# Reading the interface between a minibinder and LptA

The target is LptA from Rhodobacterales, a protein of the system that exports lipopolysaccharide to the bacterial outer membrane. The binding site is a largely hydrophobic surface of β-strands bordered by loops, and the binder is a 65-residue protein with three helices.

Target sequence: MTRLGLLPFALSLLMTGPALAQTGFGRAQDVGQPVEVTADTLQVDQKTGLATFSGHVLIGQGEMRLSADKVTVIYAQGNAQKISKLSAQGNVTLASGQDAAEAQTADYDVASGNVVLKGDVLLTQSGNVLAGDTVTVNLASGTANASGRVRSVLQPGKK

Starting binder: EEEQEEMLRQFEEAHRELQEELRRRGITDPEEIMKHLAILALAYLFQMIFGPRGFFRFVFDALSQ

Here is the predicted structure of the unmutated complex.
Amino acid sequence: MTRLGLLPFALSLLMTGPALAQTGFGRAQDVGQPVEVTADTLQVDQKTGLATFSGHVLIGQGEMRLSADKVTVIYAQGNAQKISKLSAQGNVTLASGQDAAEAQTADYDVASGNVVLKGDVLLTQSGNVLAGDTVTVNLASGTANASGRVRSVLQPGKK
Amino acid sequence: EEEQEEMLRQFEEAHRELQEELRRRGITDPEEIMKHLAILALAYLFQMIFGPRGFFRFVFDALSQ
């Protein structure tokens, strides 16, 4: 009798980031660190494909952080294996080391690759500051656009 | 674009494998299953935004030109 239908899960876990947190590989990279998610509540609705994390939502991996009052994960119509969007609402903060962004909302559309920050957007990098009403980054093309009362403060020679 | 498609493919495979693992562990409540899958989805979406070529690299390089 051969063992069929049950592939060793351990082999598959070598491909996933959360499972690798226990391997003890090198420490130079953030990518190998666990992704931690904290929220007051998580509600799921199978019929609509919505998963809502509410209250003091914090997602982190190494030096990377996302926080918001509410984060919603949205699946494609009737297909729980195809994620469609991420929506963060309320006091949204994105950080990666010394880089930070603040906005009232942030939306990521997987099909288009667009990440859109809206509402009193403030971007900071090493003392450089950019403010605007809307900032859009396309992760697929690597392009970015800011619009609406755009202002910047750049630190010459940054100290 | 190809990097996003590869991460999405990896997510879809990890999603199937997590469902199988939860079933093997006797977790059959659909709501509980979906909560685990939602956390996995959020982790992948987060990594897509913050990956090595992530949001902050593009926003300042593009806006500083």
């Amino acid at each position: 009798m051969t063992r069929l239908g049950l592939l060793p899960f351990a082999l598959s876990l070598l491909m996933t980031g959360p499972a690798l947190a226990q391997t003890g590989f090198g420490r130079a990279q953030d990518v190998g660190q666990p992704v931690e998610v904290t929220a007051d509540t998580l509600q799921v609705d199978q019929k609509t494909g919505l998963a809502t994390f509410s209250g003091h939502v914090l997602i982190g991996q190494g030096e990377m952080r996302l926080s918001a009052d509410k984060v919603t994960v949205i699946y494609a119509q009737g297909n729980a294996q195809k994620i469609s969007k991420l929506s963060a609402q309320g006091n949204v903060t994105l950080a990666s080391g010394q880089d930070a962004a603040e906005a009232q909302t942030a939306d990521y559309d997987v099909a288009s690759g667009n990440v859109v920050l809206k509402g009193d957007v403030l971007l900071t990098q090493s003392g450089n500051v950019l403010a605007g009403d809307t900032v859009t980054v396309n992760l697929a093309s690597g392009t970015a656009n800011a619009s609406g009362r755009v202002r910047s403060v750049l630190q010459p020679g940054k100290k | 674009e190809e990097e996003q498609e590869e991460m999405l493919r990896q997510f879809e495979e990890a999603h199937r494998e997590l469902q199988e693992e939860l079933r093997r562990r006797g977790i059959t409540d659909p709501e509980e299953i979906m909560k685990h899958l939602a956390i996995l989805a959020l982790a992948y979406l987060f990594q897509m935004i913050f990956g090595p070529r992530g949001f902050f690299r593009f926003v300042f390089d593009a806006l500083s030109q």

All structures and outcomes here are computed predictions, plausible but unverified by experiment. Each candidate is made from the current lead, the best design so far, and compared with it. Residues belong to the binder unless marked as the target's or LptA's.

## Helices 2 and 3 along the strands

Assume Q47V/F56Y is introduced. Is binding predicted to drop? Yes, sharply. In the starting design, Q47 on helix 2 touches target V35 and Q61, while F56 on helix 3 covers target L94–S96 and D99–A101. Valine removes a polar amide and tyrosine adds a hydroxyl, but the candidate has no reliable modelled placement, and neither mutation can be singled out.

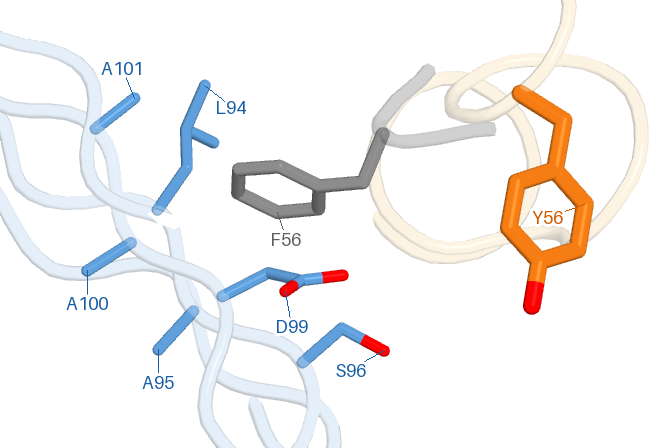
F56Y laid onto the earlier design's pose near target L94–S96 and D99–A101, with the old side chain gray, the new one orange and target residues blue. In every panel, a dashed line is a polar contact in that particular model; a bond that most other predictions lack is treated as absent in the text.

Is the predicted effect of F56W on affinity positive, negative or null? Roughly null, so the starting design remains the current lead. Tryptophan keeps target D99–A101 but leaves L94–S96, while contacts elsewhere come and go. A larger aromatic ring seems tolerable here without offering an advantage.

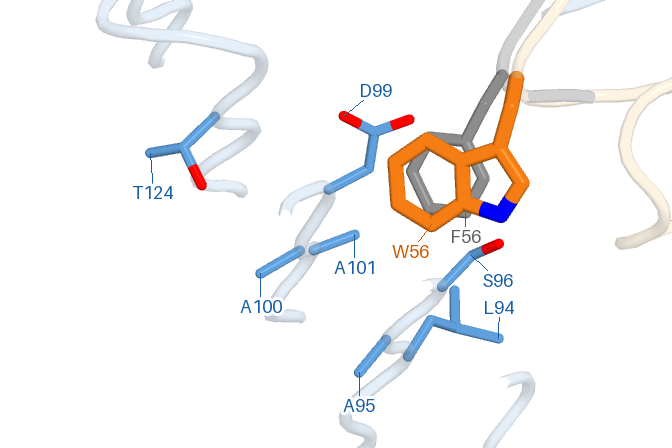
F56W beside target L94–S96, D99–A101 and T124.

How is A38Y/Q47S expected to bind compared with the current lead? Much more weakly, with no dependable bound arrangement. A38 on helix 2 rests against target F53, where tyrosine may be too bulky. Serine also shortens the side chain that reaches target V35 and Q61, so either change could contribute.

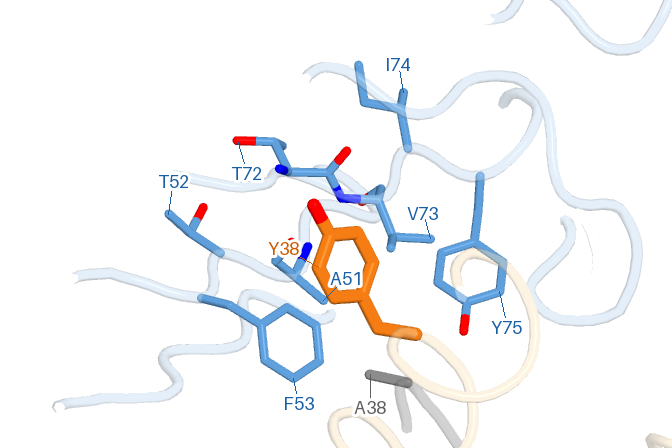
A38Y laid onto the earlier design's pose among target A51, F53, V73 and Y75.

Which tag fits the prediction for A38F: better, worse or tie? Worse, by a wide margin. Replacing the methyl group facing target F53 with a large aromatic side chain is enough to leave the binder's placement uncertain. Phenylalanine has no hydroxyl, so size is the likely problem, and crowding would fit the tyrosine result too.

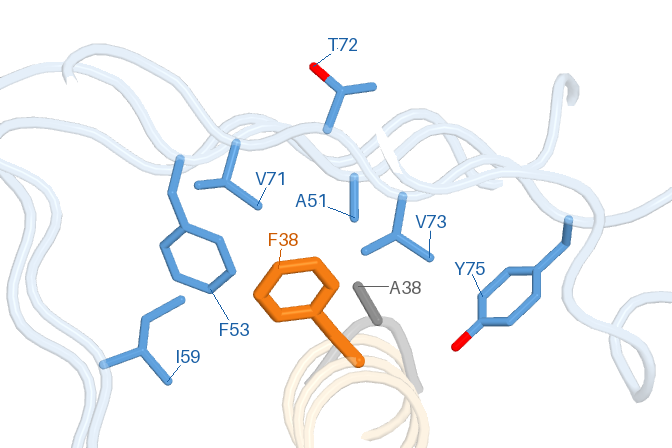
A38F among target A51, F53, I59, V71, V73 and Y75.

What, simply put, does Y44F do to predicted affinity? It leaves it about the same, and is not kept. Y44 on helix 2 has no consistent partner, whereas phenylalanine meets target F25 and I83. New hydrophobic contacts need not add up to a gain.

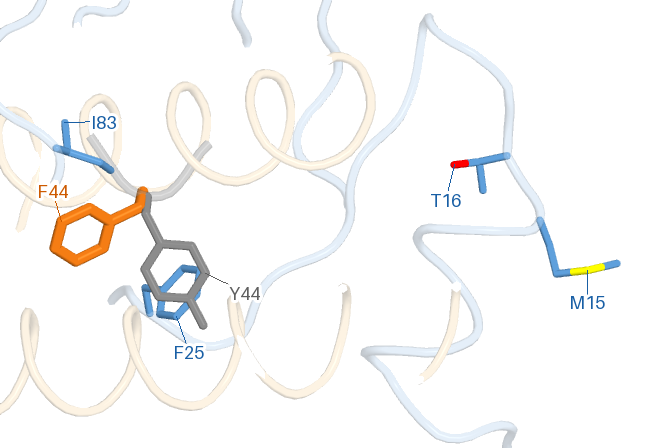
Y44F near target M15, T16, F25 and I83.

## The bordering loops and neighboring strands

Could you say whether F11R/F56W loses or gains predicted affinity? It loses affinity, and its bound position becomes uncertain. F11 on helix 1 lies against target I83, a hydrophobic loop residue poorly matched to charged arginine. Since F56W alone is about neutral, suspicion falls on F11R or on the combination.

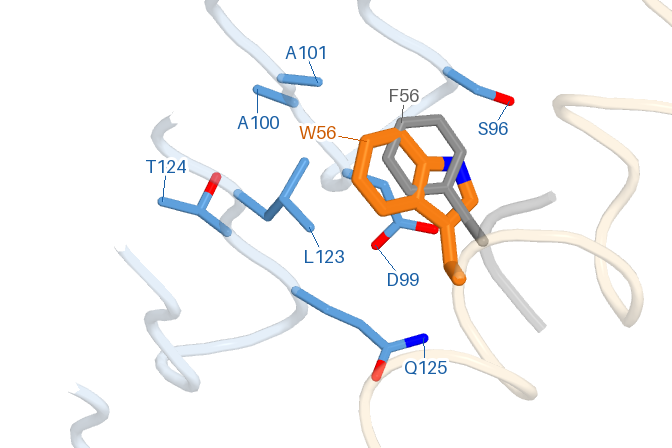
F56W with target S96, D99–A101 and L123–Q125.

Suppose F50M is introduced. Is binding predicted to drop? No, it is predicted to rise greatly, and this candidate becomes the current lead. At the end of helix 2, methionine keeps the ring's contacts with target M64, L94 and A95, giving up S96. Nearby, I49 takes over from L42 in touching target L86, and on helix 1, M7 reaches target F25. A flexible, nonpolar chain may fit this patch more comfortably than a rigid ring.

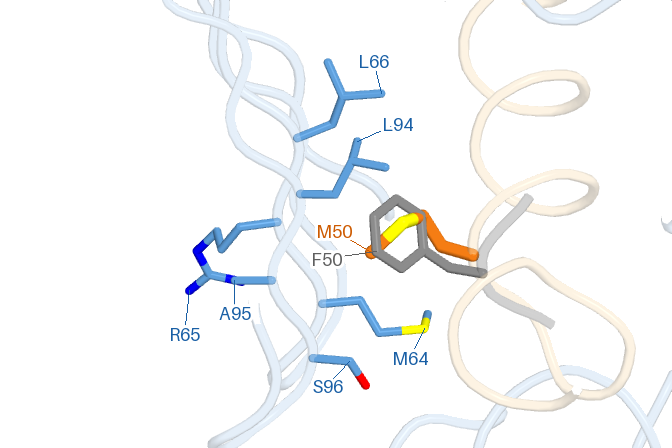
F50M between target M64–L66 and L94–S96.

Is the modelled effect of E21I/F56I on affinity positive, negative or null? Negative. Position 21 on helix 1 has no lasting contact with LptA in either form. Isoleucine at 56 retains target D99–A101 but loses L94–S96. Tryptophan gives up that same stretch at no apparent cost, so this loss alone is an incomplete explanation, and E21I cannot be ruled out.

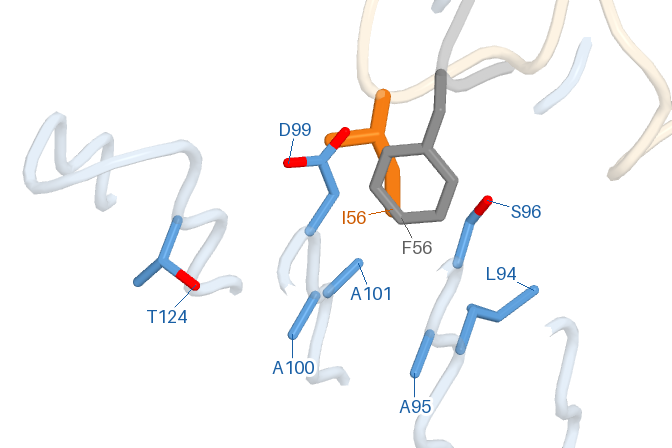
F56I beside target L94–S96, D99–A101 and T124.

How does Q4H bind in the model, compared with the current lead? More weakly. Q4, early in helix 1, grazes target Y108, L139 and A140, while histidine settles against A140 only. Farther away, L8 loses target I83 and H15 loses its packing against target A80, although Q19 gains a hydrogen bond to target Q81. These scattered changes offer no clear cause.

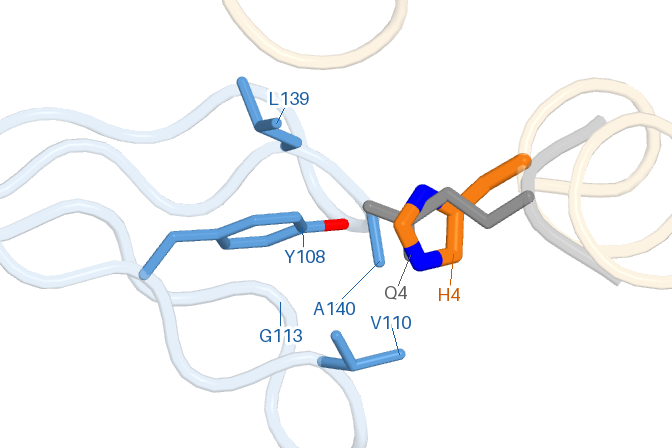
Q4H near target Y108, V110, L139 and A140.

Would you tag F58A as better, worse or a tie? The prediction is better, so it joins F50M in the current lead. F58 on helix 3 contacts target V137, L139 and G142, and alanine keeps only G142. In exchange, the backbones of F56 and F60 form hydrogen bonds to target Q125, and V59 reaches target L123. Removing the ring may let the whole helix seat more favorably.

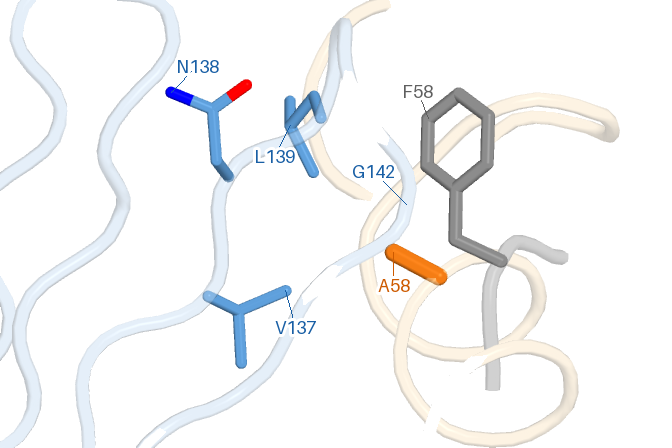
F58A beside target V137, N138, L139 and G142.

## Along helix 2

What does L37W/M50Q do to expected affinity? It reduces it severely, leaving no trustworthy model of the complex. L37 only brushes target Y75, and tryptophan demands much more room. Glutamine, though similar in length to methionine, brings a polar amide to the nonpolar patch of target M64, L94 and A95. Either mismatch could be responsible.

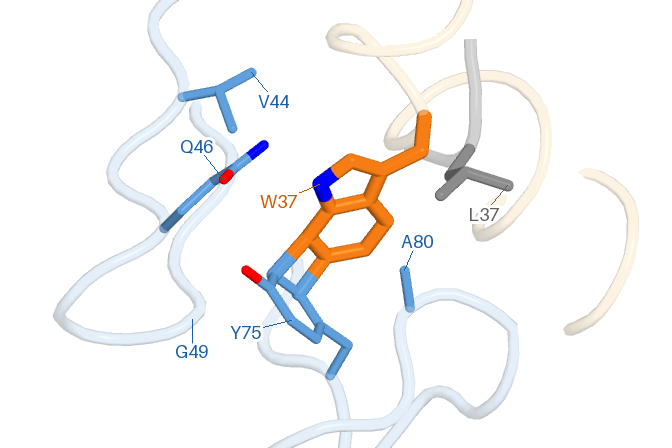
L37W near target V44, Q46, Y75 and A80.

Can you tell whether E31V/Y44L loses or gains affinity? It is predicted to lose a great deal. E31 skims target V44 and Q46, whereas valine sits against V44. Leucine at 44 finds target F25, where tyrosine has no steady partner. The binder also shifts, bringing A43 and Q47 to target F25 while F11, A41 and I49 lose target Q81, Y75 and L86, respectively. The local gains may come at the expense of the overall fit.

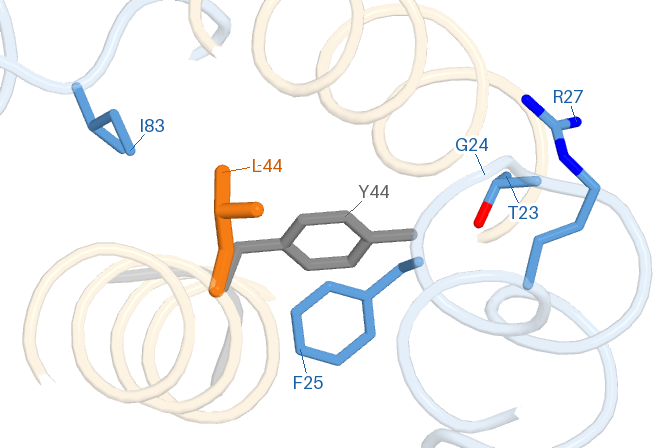
Y44L near target T23–F25, R27 and I83.

## Helix 1 and the target's loops

Assume E1S/F11Y is introduced. Is binding predicted to drop? No, it is predicted to rise, and both mutations are carried forward. Serine gives up the faint contact of E1 with target A140. Tyrosine preserves the ring's packing against target Q81 and I83 and adds a hydrogen bond to the backbone of target A80, while A58 picks up target L139. The new bond is an appealing explanation, though neither mutation is tested alone.

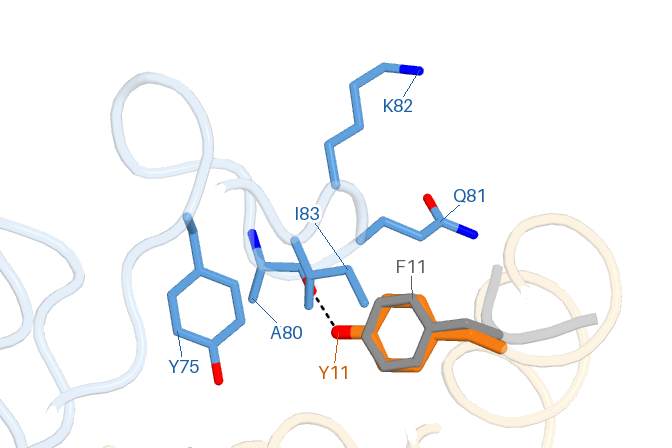
F11Y beside target Y75 and A80–I83.

## The strand-facing sides of helices 2 and 3

Is the computed effect of F55A on affinity positive, negative or null? Negative. F55 on helix 3 nestles among target L94, A101, V115, L117, L123 and V137, but alanine reaches just target V115 and L139. The binder moves, and F56 loses its backbone hydrogen bond to target Q125. A new salt bridge between R57 and target D99 apparently cannot make up for the emptied hydrophobic pocket.

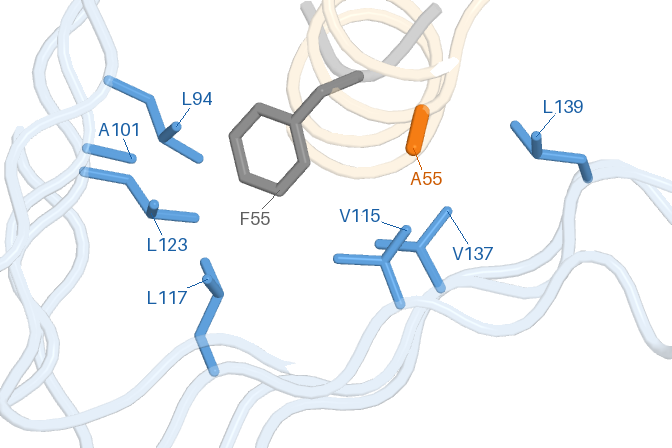
F55A among target L94, A101, V115, L117, L123, V137 and L139.

How is A41V/P52A predicted to bind relative to the current lead? More weakly. Position 41 touches target Y75 as either alanine or valine. P52, in the loop between helices 2 and 3, has no regular partner, and its replacement just grazes target R27. The binder shifts, and L8 loses target I83 and V110. Added bulk at 41 or a looser loop could underlie the movement.

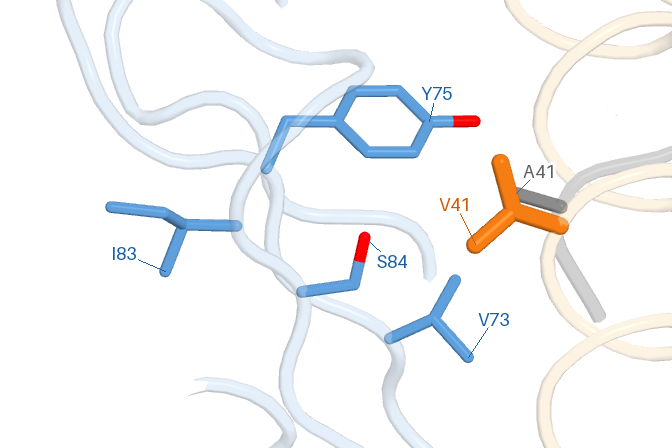
A41V near target V73, Y75, I83 and S84.

Is F60H best tagged better, worse or tie? It is a predicted tie, near enough, so phenylalanine stays. Histidine keeps the hydrogen bond to target Q125 and adds contact with target F25. That bond uses the binder's backbone, which may explain why the side chain can change with little effect.

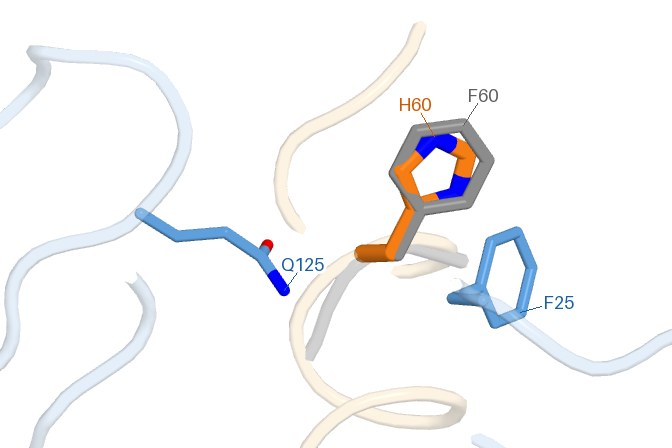
F60H with target F25 and Q125.

And what does L40A/V59Y do to predicted affinity? It reduces it greatly. L40 on helix 2 leans on target L13, while alanine manages only a glancing touch of target F25. Tyrosine at 59 keeps target L123 and V137 but trades Q125 for L130, and the backbone hydrogen bonds from F56 and F60 to target Q125 disappear. The larger ring may disturb helix 3, although the missing leucine could matter as well.

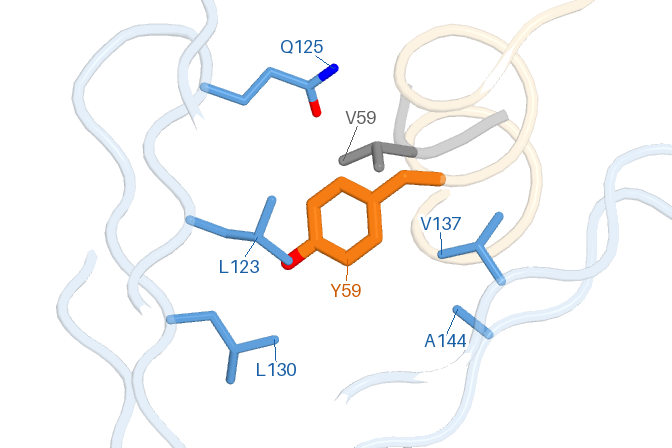
V59Y among target L123, Q125, L130, V137 and A144.

## The whole interface

The best design overall is E1S/F11Y/F50M/F58A. It is predicted to bind far better than the starting design, with a confidently modelled interface.

Its sequence: SEEQEEMLRQYEEAHRELQEELRRRGITDPEEIMKHLAILALAYLFQMIMGPRGFFRAVFDALSQ

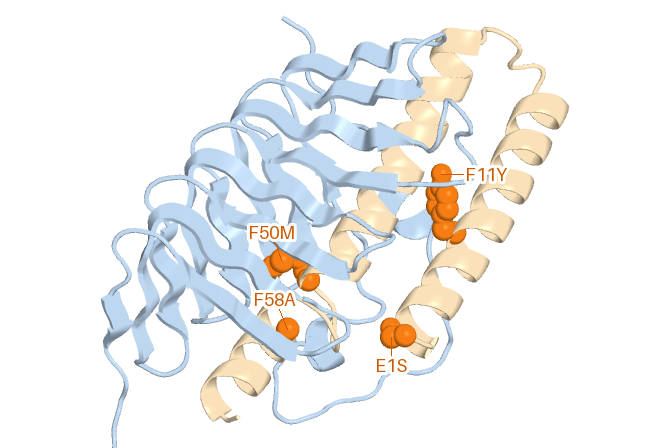
The final complex, with LptA pale blue, the binder pale orange and the side chains changed by E1S/F11Y/F50M/F58A as orange spheres.

What does LptA want from a binder? The predictions favor a hydrophobic face fitted closely to its strands. On helix 2, L42, L45, F46 and I49 supply much of that face, though no candidate tests them. Position 38 does best small, and position 50 flexible and nonpolar. On helix 3, the favored pattern is a large hydrophobic side chain at 55, an aromatic ring at 56 and a small residue at 58, accompanied by backbone hydrogen bonds to target Q125. On helix 1, paired mutations suggest an aromatic ring at 11, ideally one that can also hydrogen-bond to the backbone of target A80.

The predictions argue against a bulky ring at 38 and against trimming F55 to alanine. Less certainly, since these changes come in pairs, they disfavor arginine at 11, a polar amide at 50 and a large ring at 59. Throughout, they reward a side chain for how well it lets the whole binder sit, which its own contacts only partly reveal.